Nanobody design against the RNA-binding protein KhpA

An arginine on a strand of KhpA, an RNA-binding protein from Verrucomicrobiae, is the site's most distinctive residue: the starting nanobody meets it with a salt bridge, a hydrogen bond and an aromatic ring. All structures and effects on binding here are computed predictions, not laboratory measurements.

Target sequence: MQAFLEFVVKELVDEPEAVSVTPAERGGLTVYEVRVARQDAGKIIGRRGGTIQAIRSVLQVGAAKAGRRCTVDLVEDDLVEDK

Starting nanobody: QVQLVESGGGLVQAGGSLRLSCAVSGRTFSSLPAGWFRQAPGKEREFVATINLILGLILYADSVKGRFTISRDTAKNMVFLQMNSLKIEDTALYYCAVGRGLLSLYIDDEAFYDYWGQGTQVTVSS

Here is the predicted structure of the unmutated complex.
Amino acid sequence: MQAFLEFVVKELVDEPEAVSVTPAERGGLTVYEVRVARQDAGKIIGRRGGTIQAIRSVLQVGAAKAGRRCTVDLVEDDLVEDK
Amino acid sequence: QVQLVESGGGLVQAGGSLRLSCAVSGRTFSSLPAGWFRQAPGKEREFVATINLILGLILYADSVKGRFTISRDTAKNMVFLQMNSLKIEDTALYYCAVGRGLLSLYIDDEAFYDYWGQGTQVTVSS
Repeated sequence: MQAFLEFVVKELVDEPEAVSVTPAERGGLTVYEVRVARQDAGKIIGRRGGTIQAIRSVLQVGAAKAGRRCTVDLVEDDLVEDK
Repeated sequence: QVQLVESGGGLVQAGGSLRLSCAVSGRTFSSLPAGWFRQAPGKEREFVATINLILGLILYADSVKGRFTISRDTAKNMVFLQMNSLKIEDTALYYCAVGRGLLSLYIDDEAFYDYWGQGTQVTVSS
């Protein structure tokens, strides 16, 4: 759930104070929208997406137990691109 | 604010070609999922072609596959739709859209798009 994702993401990044996790409903799916500092995005994605896939797999087990469909995504809004 | 401006629409004969362009400006993220949806009069808006470059994912509606090609210029923050072998059934208002989810797999679902242009009209005549 949200608290689990916040804990995991904060342990993976260099700027844990910039981490937020918020639920959003999209097309009948609950999407946990993760926001991190831009330099930390790669740490959440991981090599070939391995880290984000592992997080999604754990979330799927919990979601199945609760009878809900959910996923997690890295969201970039309000960020200014560095060059 | 993020702004999307479509161009390239117009009137074309069946069998012809058009290239749609979408300029994305403001606080834009050049790698965000993007693409094209269309709405014909009296119909619901439908998925046409979308792209998530981070995932290497490109999806086309069955009705346009093989005829339309989506591409993206991340340096200029532009999205393009090359439309070949146009049919009367392709007549619609074409919208450019961008989503906020970097890793979204649901790029063919309009619910996953947060920023929309005003649309550009494509009219295909016999």

Numbering is sequential along each chain rather than by an antibody scheme. Changes are always in the binder, and each mutant is compared with the template, the best design so far, initially the starting nanobody.

The Leu103Asn/Leu105Glu/Phe112Trp mutant is predicted to show weaker binding than the template. In the template's CDR3, Leu103 rests against the target's helical Ile45 and Ile52, Leu105 grazes target Arg56, and Phe112 covers target strand residues Arg26 and Val31. The mutant cannot be placed reliably, so its contacts are unknown.

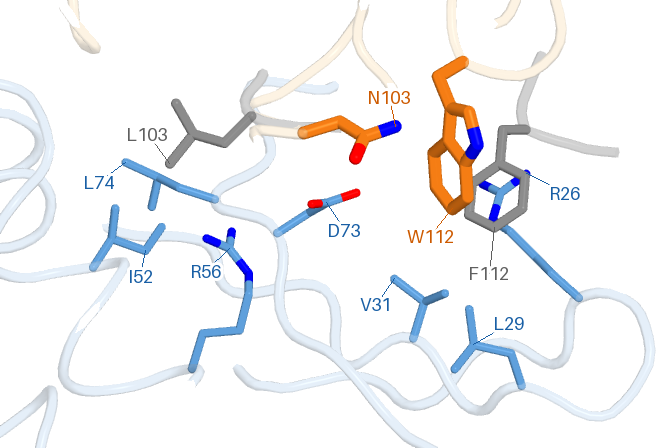
Leu103Asn and Phe112Trp near target Ile52, Arg56 and Arg26, with old side chains gray, new ones orange and target residues blue. These views use one predicted model apiece and draw its polar contacts as dashes; the text counts only contacts that most of the models share.

Against the target, Arg100Trp/Asp114Thr is predicted to perform worse than the template. In CDR3, Arg100 forms salt bridges with target Glu33 and Asp77, despite the nearby positive Arg26 and Arg35, while Asp114 pairs with target Arg26. No dependable pose emerges, plausibly because neutral replacements cannot form these bridges.

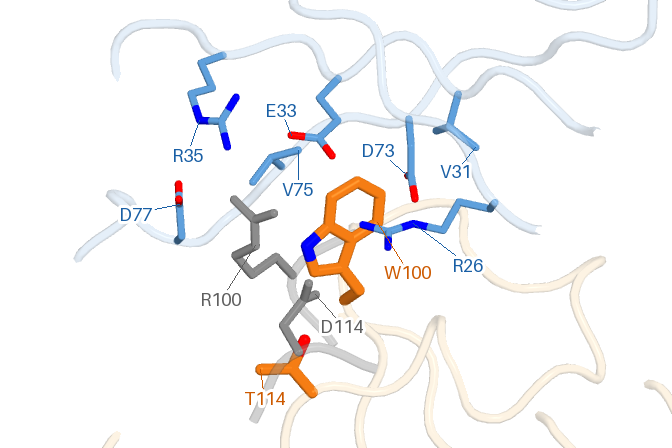
Arg100Trp and Asp114Thr near target Arg26, Glu33 and Asp77.

Predicted affinity after Thr28Tyr/Leu103Asp/Phe112Glu: greatly reduced. Thr28 in CDR1 only brushes target Glu81, but the other changes put carboxylates where hydrophobic groups meet the target's isoleucines and Val31. Burying charge is probably costly, though the pose is uncertain.

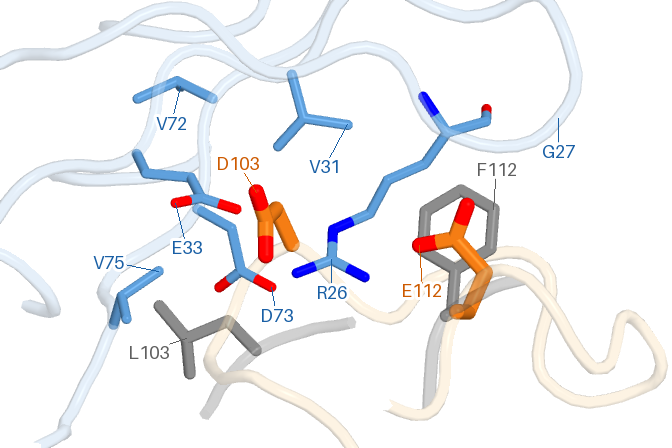
Leu103Asp and Phe112Glu, overlaid on the template's pose, near target Arg26, Val31 and Asp73.

With Phe29Ser/Leu103Asn/Phe112Trp, predicted affinity falls. Serine removes a CDR1 ring that leans on target Glu76, and the two CDR3 changes repeat those of the first mutant. Without a trustworthy model, no single change can be blamed.

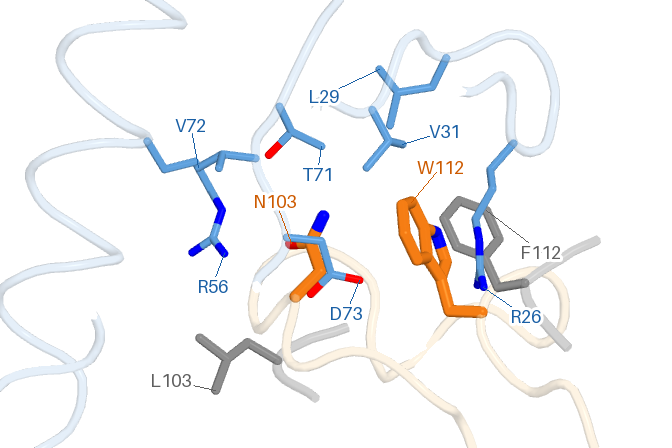
Leu103Asn and Phe112Trp near target Arg26, Val31 and Arg56.

The Arg27Val/Phe112Tyr mutant is expected to show weaker binding than the template. Arg27 in CDR1 skims target Asp78, Leu79 and Val80, so valine removes a positive charge near an acidic stretch. Tyrosine adds a hydroxyl to the ring over target Val31. Either could matter, as the binding mode is unresolved.

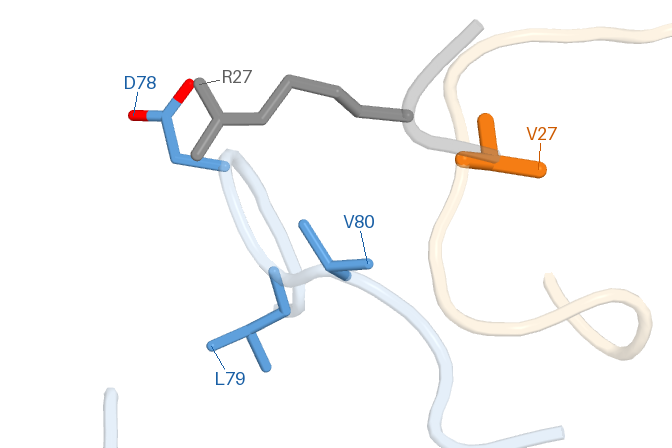
Arg27Val, overlaid on the template's pose, beside target Asp78, Leu79 and Val80.

Leu103Phe/Ser104Phe performs worse than the template in the prediction. The backbones of both original CDR3 residues hydrogen-bond to target Asp73. Two large rings may crowd this close approach, although no firm pose confirms it.

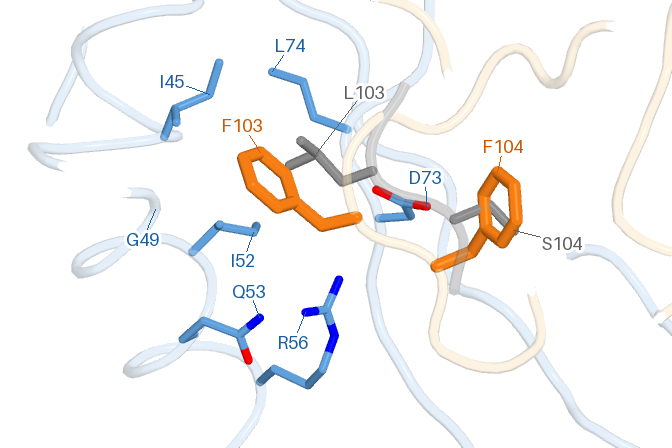
Leu103Phe and Ser104Phe near target Ile45, Ile52 and Asp73.

Computed affinity after Ser30Thr/Arg100Ser/Tyr106His: reduced. Ser30 in CDR1 has no lasting contact, and Tyr106 in CDR3 lies against target Leu29. The mutant's placement is unclear, but giving up the Arg100 salt bridges again is a plausible cost.

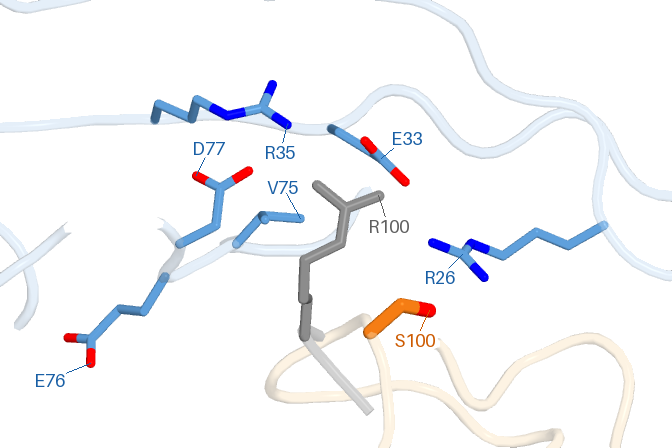
Arg100Ser, overlaid on the template's pose, near target Glu33 and Asp77.

Gly101Val/Asp109Leu/Asp114Tyr lowers the predicted affinity. In CDR3, Gly101 lies lightly along target Asp73 to Val75, and Asp109 grazes target Gly27. Valine may lack room, and tyrosine cannot keep the salt bridge from Asp114 to target Arg26. The model settles on no clear arrangement.

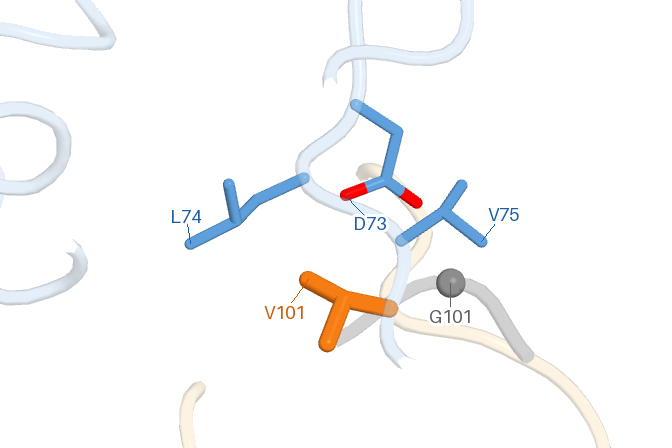
Gly101Val, overlaid on the template's pose, beside target Asp73, Leu74 and Val75.

The Arg27Tyr/Ser30Tyr/Leu102Pro mutant is predicted to bind far more weakly than the template. The tyrosines replace peripheral CDR1 residues, whereas Leu102 in CDR3 packs against target Leu74 and pairs with its backbone. Proline has no amide hydrogen and restricts the chain, so it may break this pairing, though no reliable complex is obtained.

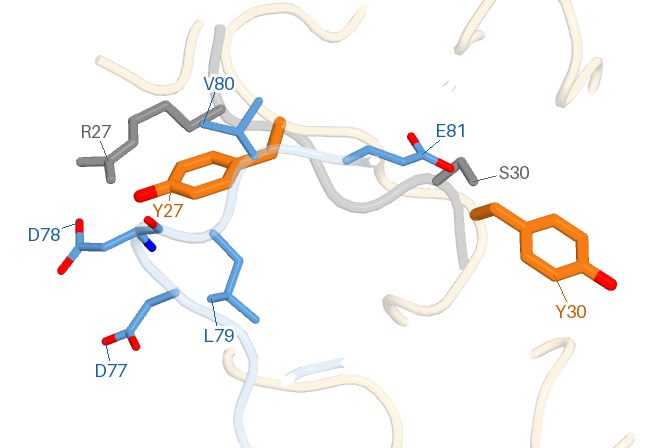
Arg27Tyr and Ser30Tyr, overlaid on the template's pose, near target Asp77 to Glu81.

Against the target, Asp109Glu/Ala111Lys/Tyr113Gln is modelled as worse than the template. The backbone of Ala111 hydrogen-bonds to target Arg26, while its two CDR3 neighbours make only glancing contact. Lysine might repel that arginine, but the mutant's position remains in doubt.

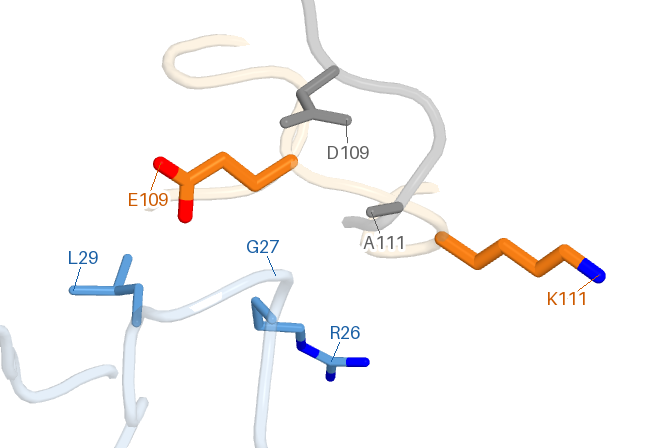
Ala111Lys and Asp109Glu near target Arg26, Gly27 and Leu29.

Predicted affinity after Leu105Glu/Phe112Trp: improved. Where leucine only grazed target Arg56, Glu105 lies along it and forms a salt bridge. Trp112 keeps target Arg26 and Val31 and also reaches Leu29, and binder Ser104 gains a hydrogen bond to target Asp73. Both the charge pairing and the broader ring may help. This mutant becomes the template. It differs from the first mutant only in keeping Leu103, so asparagine appears to be a liability in that setting.

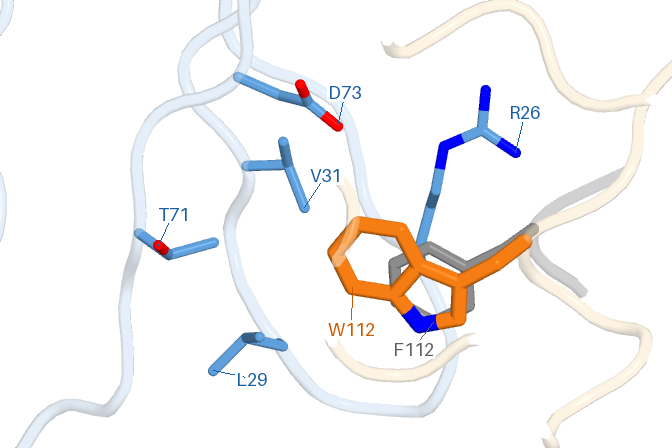
Phe112Trp near target Arg26, Leu29 and Val31.

With Gly101Leu/Tyr115Ser, predicted affinity falls steeply. Tyr115 in CDR3 has only marginal contact with target Asp77 and Asp78. The pose is undetermined, but leucine, like valine earlier, may be too bulky at position 101 beside the target strand.

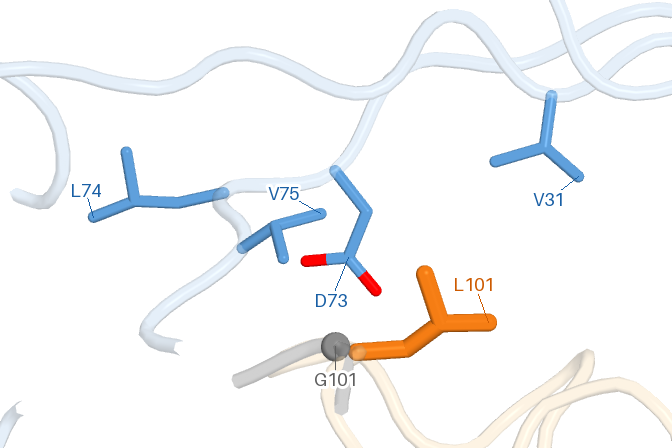
Gly101Leu beside target Asp73, Leu74 and Val75.

The Ser104Gly/Trp112Phe mutant is expected to show weaker binding than the template. Glycine removes the hydroxyl available to target Asp73, and phenylalanine shrinks the ring over target Arg26, Leu29 and Val31. Either loss could contribute, and no convincing pose separates them.

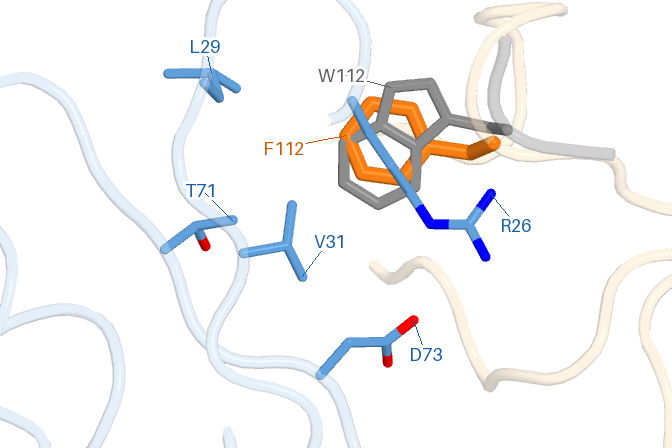
Trp112Phe near target Arg26, Leu29 and Val31.

Ile54Leu/Leu103His/Trp112Ile is predicted to perform far worse than the template. Ile54 in CDR2 has no persistent contact. Histidine brings a polar ring to target Ile45, Ile52 and Leu74, and isoleucine lacks the flat face of Trp112. Poorer fit is a reasonable guess, with the new contacts unknown.

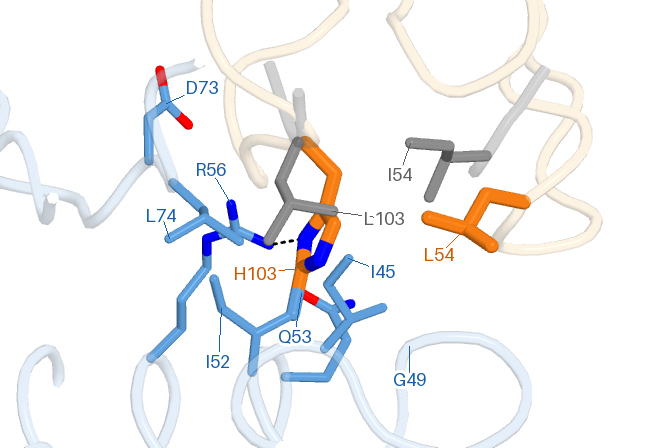
Leu103His and Ile54Leu near target Ile45, Ile52 and Leu74.

Computed affinity after Thr28Arg/Leu103Asn/Tyr113Met: improved. Asn103 gives up packing on target Ile45 and Leu74 but keeps Ile52 and hydrogen-bonds to the backbone of target Val72 and Leu74, as an amide suits an exposed strand edge. Binder Leu55 gains contact with target Gln53 and Tyr115 with Asp78, while Ser104 loses its backbone bond to target Asp73. Arg28 sits near the like-charged target Arg38, and Met113 only grazes target Arg26, so the contacts do not explain why asparagine fares better with these partners. All three changes enter the template.

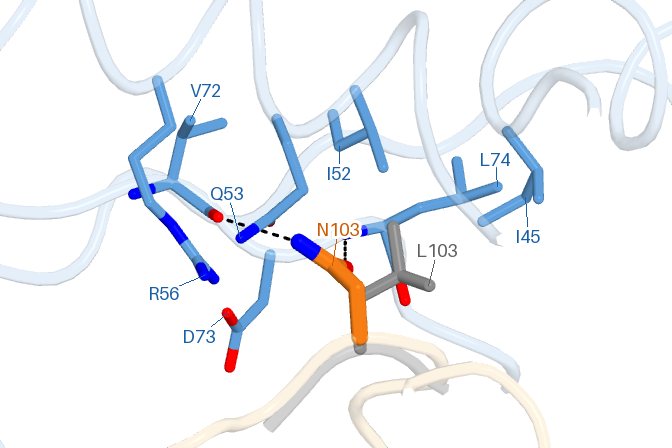
Leu103Asn near target Ile52, Val72 and Leu74.

Arg28Tyr/Arg100Gln/Gly101Asn lowers the predicted affinity. Tyr28 hydrogen-bonds to target Arg38 and Asn101 to target Asp73, but binder Ser104 loses its own bond to Asp73. Gln100 keeps the backbone pairing with target Glu76 yet forfeits the salt bridges to Glu33 and Asp77. These losses seem to outweigh the new contacts.

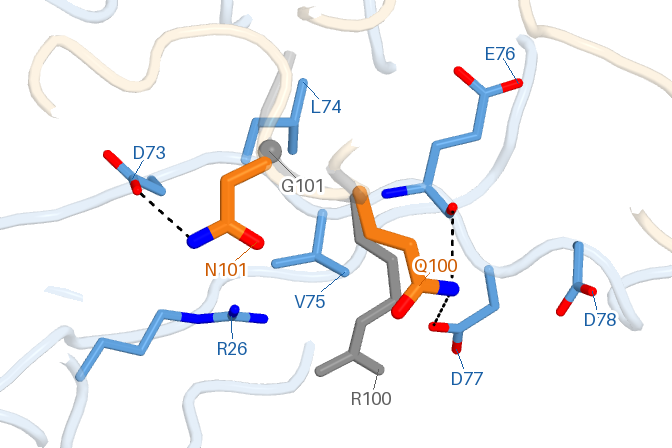
Arg100Gln and Gly101Asn near target Asp73, Glu76 and Asp77.

The Gly101Asn/Ser104Ile/Glu105Arg mutant is predicted to bind far more weakly than the template. Isoleucine cannot replace the serine's hydrogen bond to target Asp73. Glu105 bonds to target Gln53 and Arg56, so arginine there probably turns attraction into repulsion. No credible pose is available to check this.

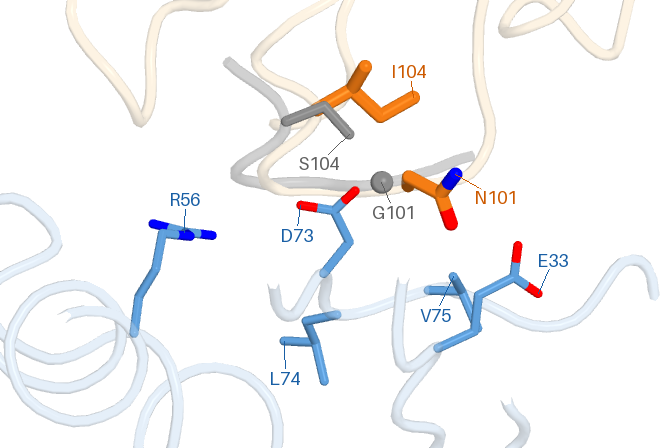
Gly101Asn and Ser104Ile near target Asp73, Leu74 and Val75.

Against the target, Phe29Ser/Ile54Val/Tyr106His is predicted to perform better than the template. Phe29 has no stable contact in this template, whereas the backbone of Ser29 hydrogen-bonds to target Glu76, perhaps because a smaller residue lets CDR1 settle closer. Val54 and His106 preserve packing on target Ile45 and Leu29 respectively, and binder Tyr115 loses a hydrogen bond to target Asp78. Phe29Ser and Tyr106His each appeared in mutants predicted to be weaker, so context may matter. This mutant becomes the template.

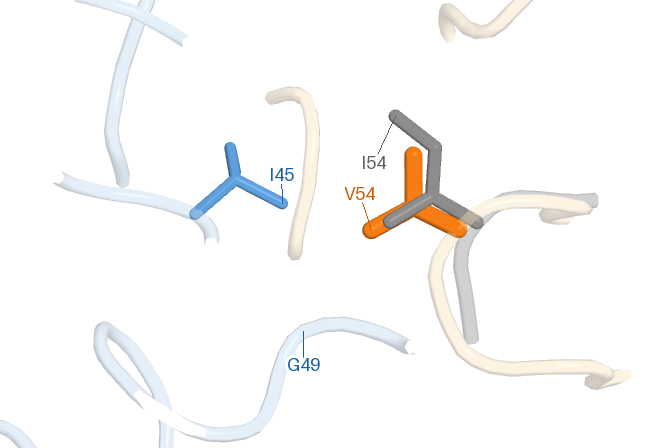
Ile54Val near target Ile45 and Gly49.

Predicted affinity after Arg28Thr/Asn103Leu/Trp112Phe: greatly reduced. Leu103 regains packing on target Ile45 and Leu74 but loses asparagine's hydrogen bonds to target Gln53, Val72 and Leu74. Binder Leu55 and Leu102 lose contact with target Gln53 and Ile45 respectively. Phe112 touches the same residues as tryptophan, and position 28 stays peripheral. The lost polar network is a likely contributor, though no change is isolated.

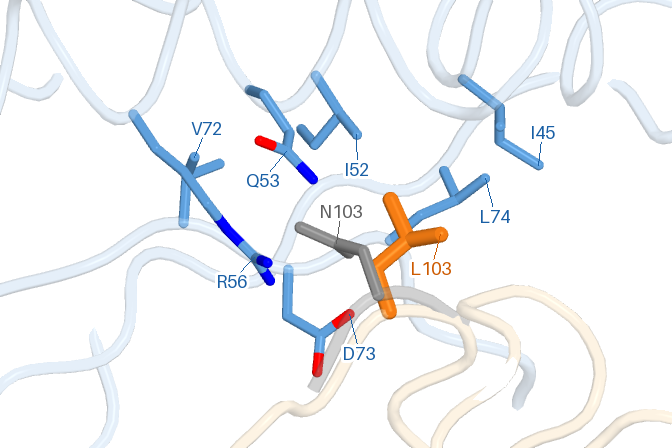
Asn103Leu near target Ile45, Gln53, Val72 and Leu74.

The best design overall carries Thr28Arg/Phe29Ser/Ile54Val/Leu103Asn/Leu105Glu/Tyr106His/Phe112Trp/Tyr113Met. It is predicted to bind far better than the starting nanobody, with moderate confidence in the modelled interface.

Final sequence: QVQLVESGGGLVQAGGSLRLSCAVSGRRSSSLPAGWFRQAPGKEREFVATINLVLGLILYADSVKGRFTISRDTAKNMVFLQMNSLKIEDTALYYCAVGRGLNSEHIDDEAWMDYWGQGTQVTVSS

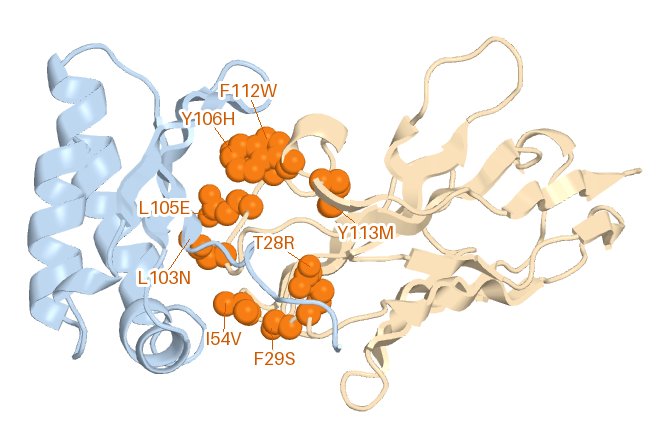
The final complex, with the target pale blue, the binder pale orange and side chains that differ from the start as orange spheres.

The predictions favor a CDR3 that follows the target's backbone from Val72 to Glu76, with glycine at binder position 101, leucine at 102 and a small hydrogen-bonding serine at 104. They favor matched charges: Arg100 for target Glu33 and Asp77, Glu105 for target Arg56, and Asp114 for target Arg26. A broad aromatic at 112 suits target Arg26, Leu29 and Val31, and binder Val54 and Leu102 cover target Ile45. Asparagine at 103 is favored only in designs that also carry Arg28 and Met113.

The predictions argue against bulk at 101 or 104, proline at 102, carboxylates at 103 or 112, positive charge at 105 or 111, and removing Arg100 or Asp114. Every mutant combines several changes, so these preferences remain inferences.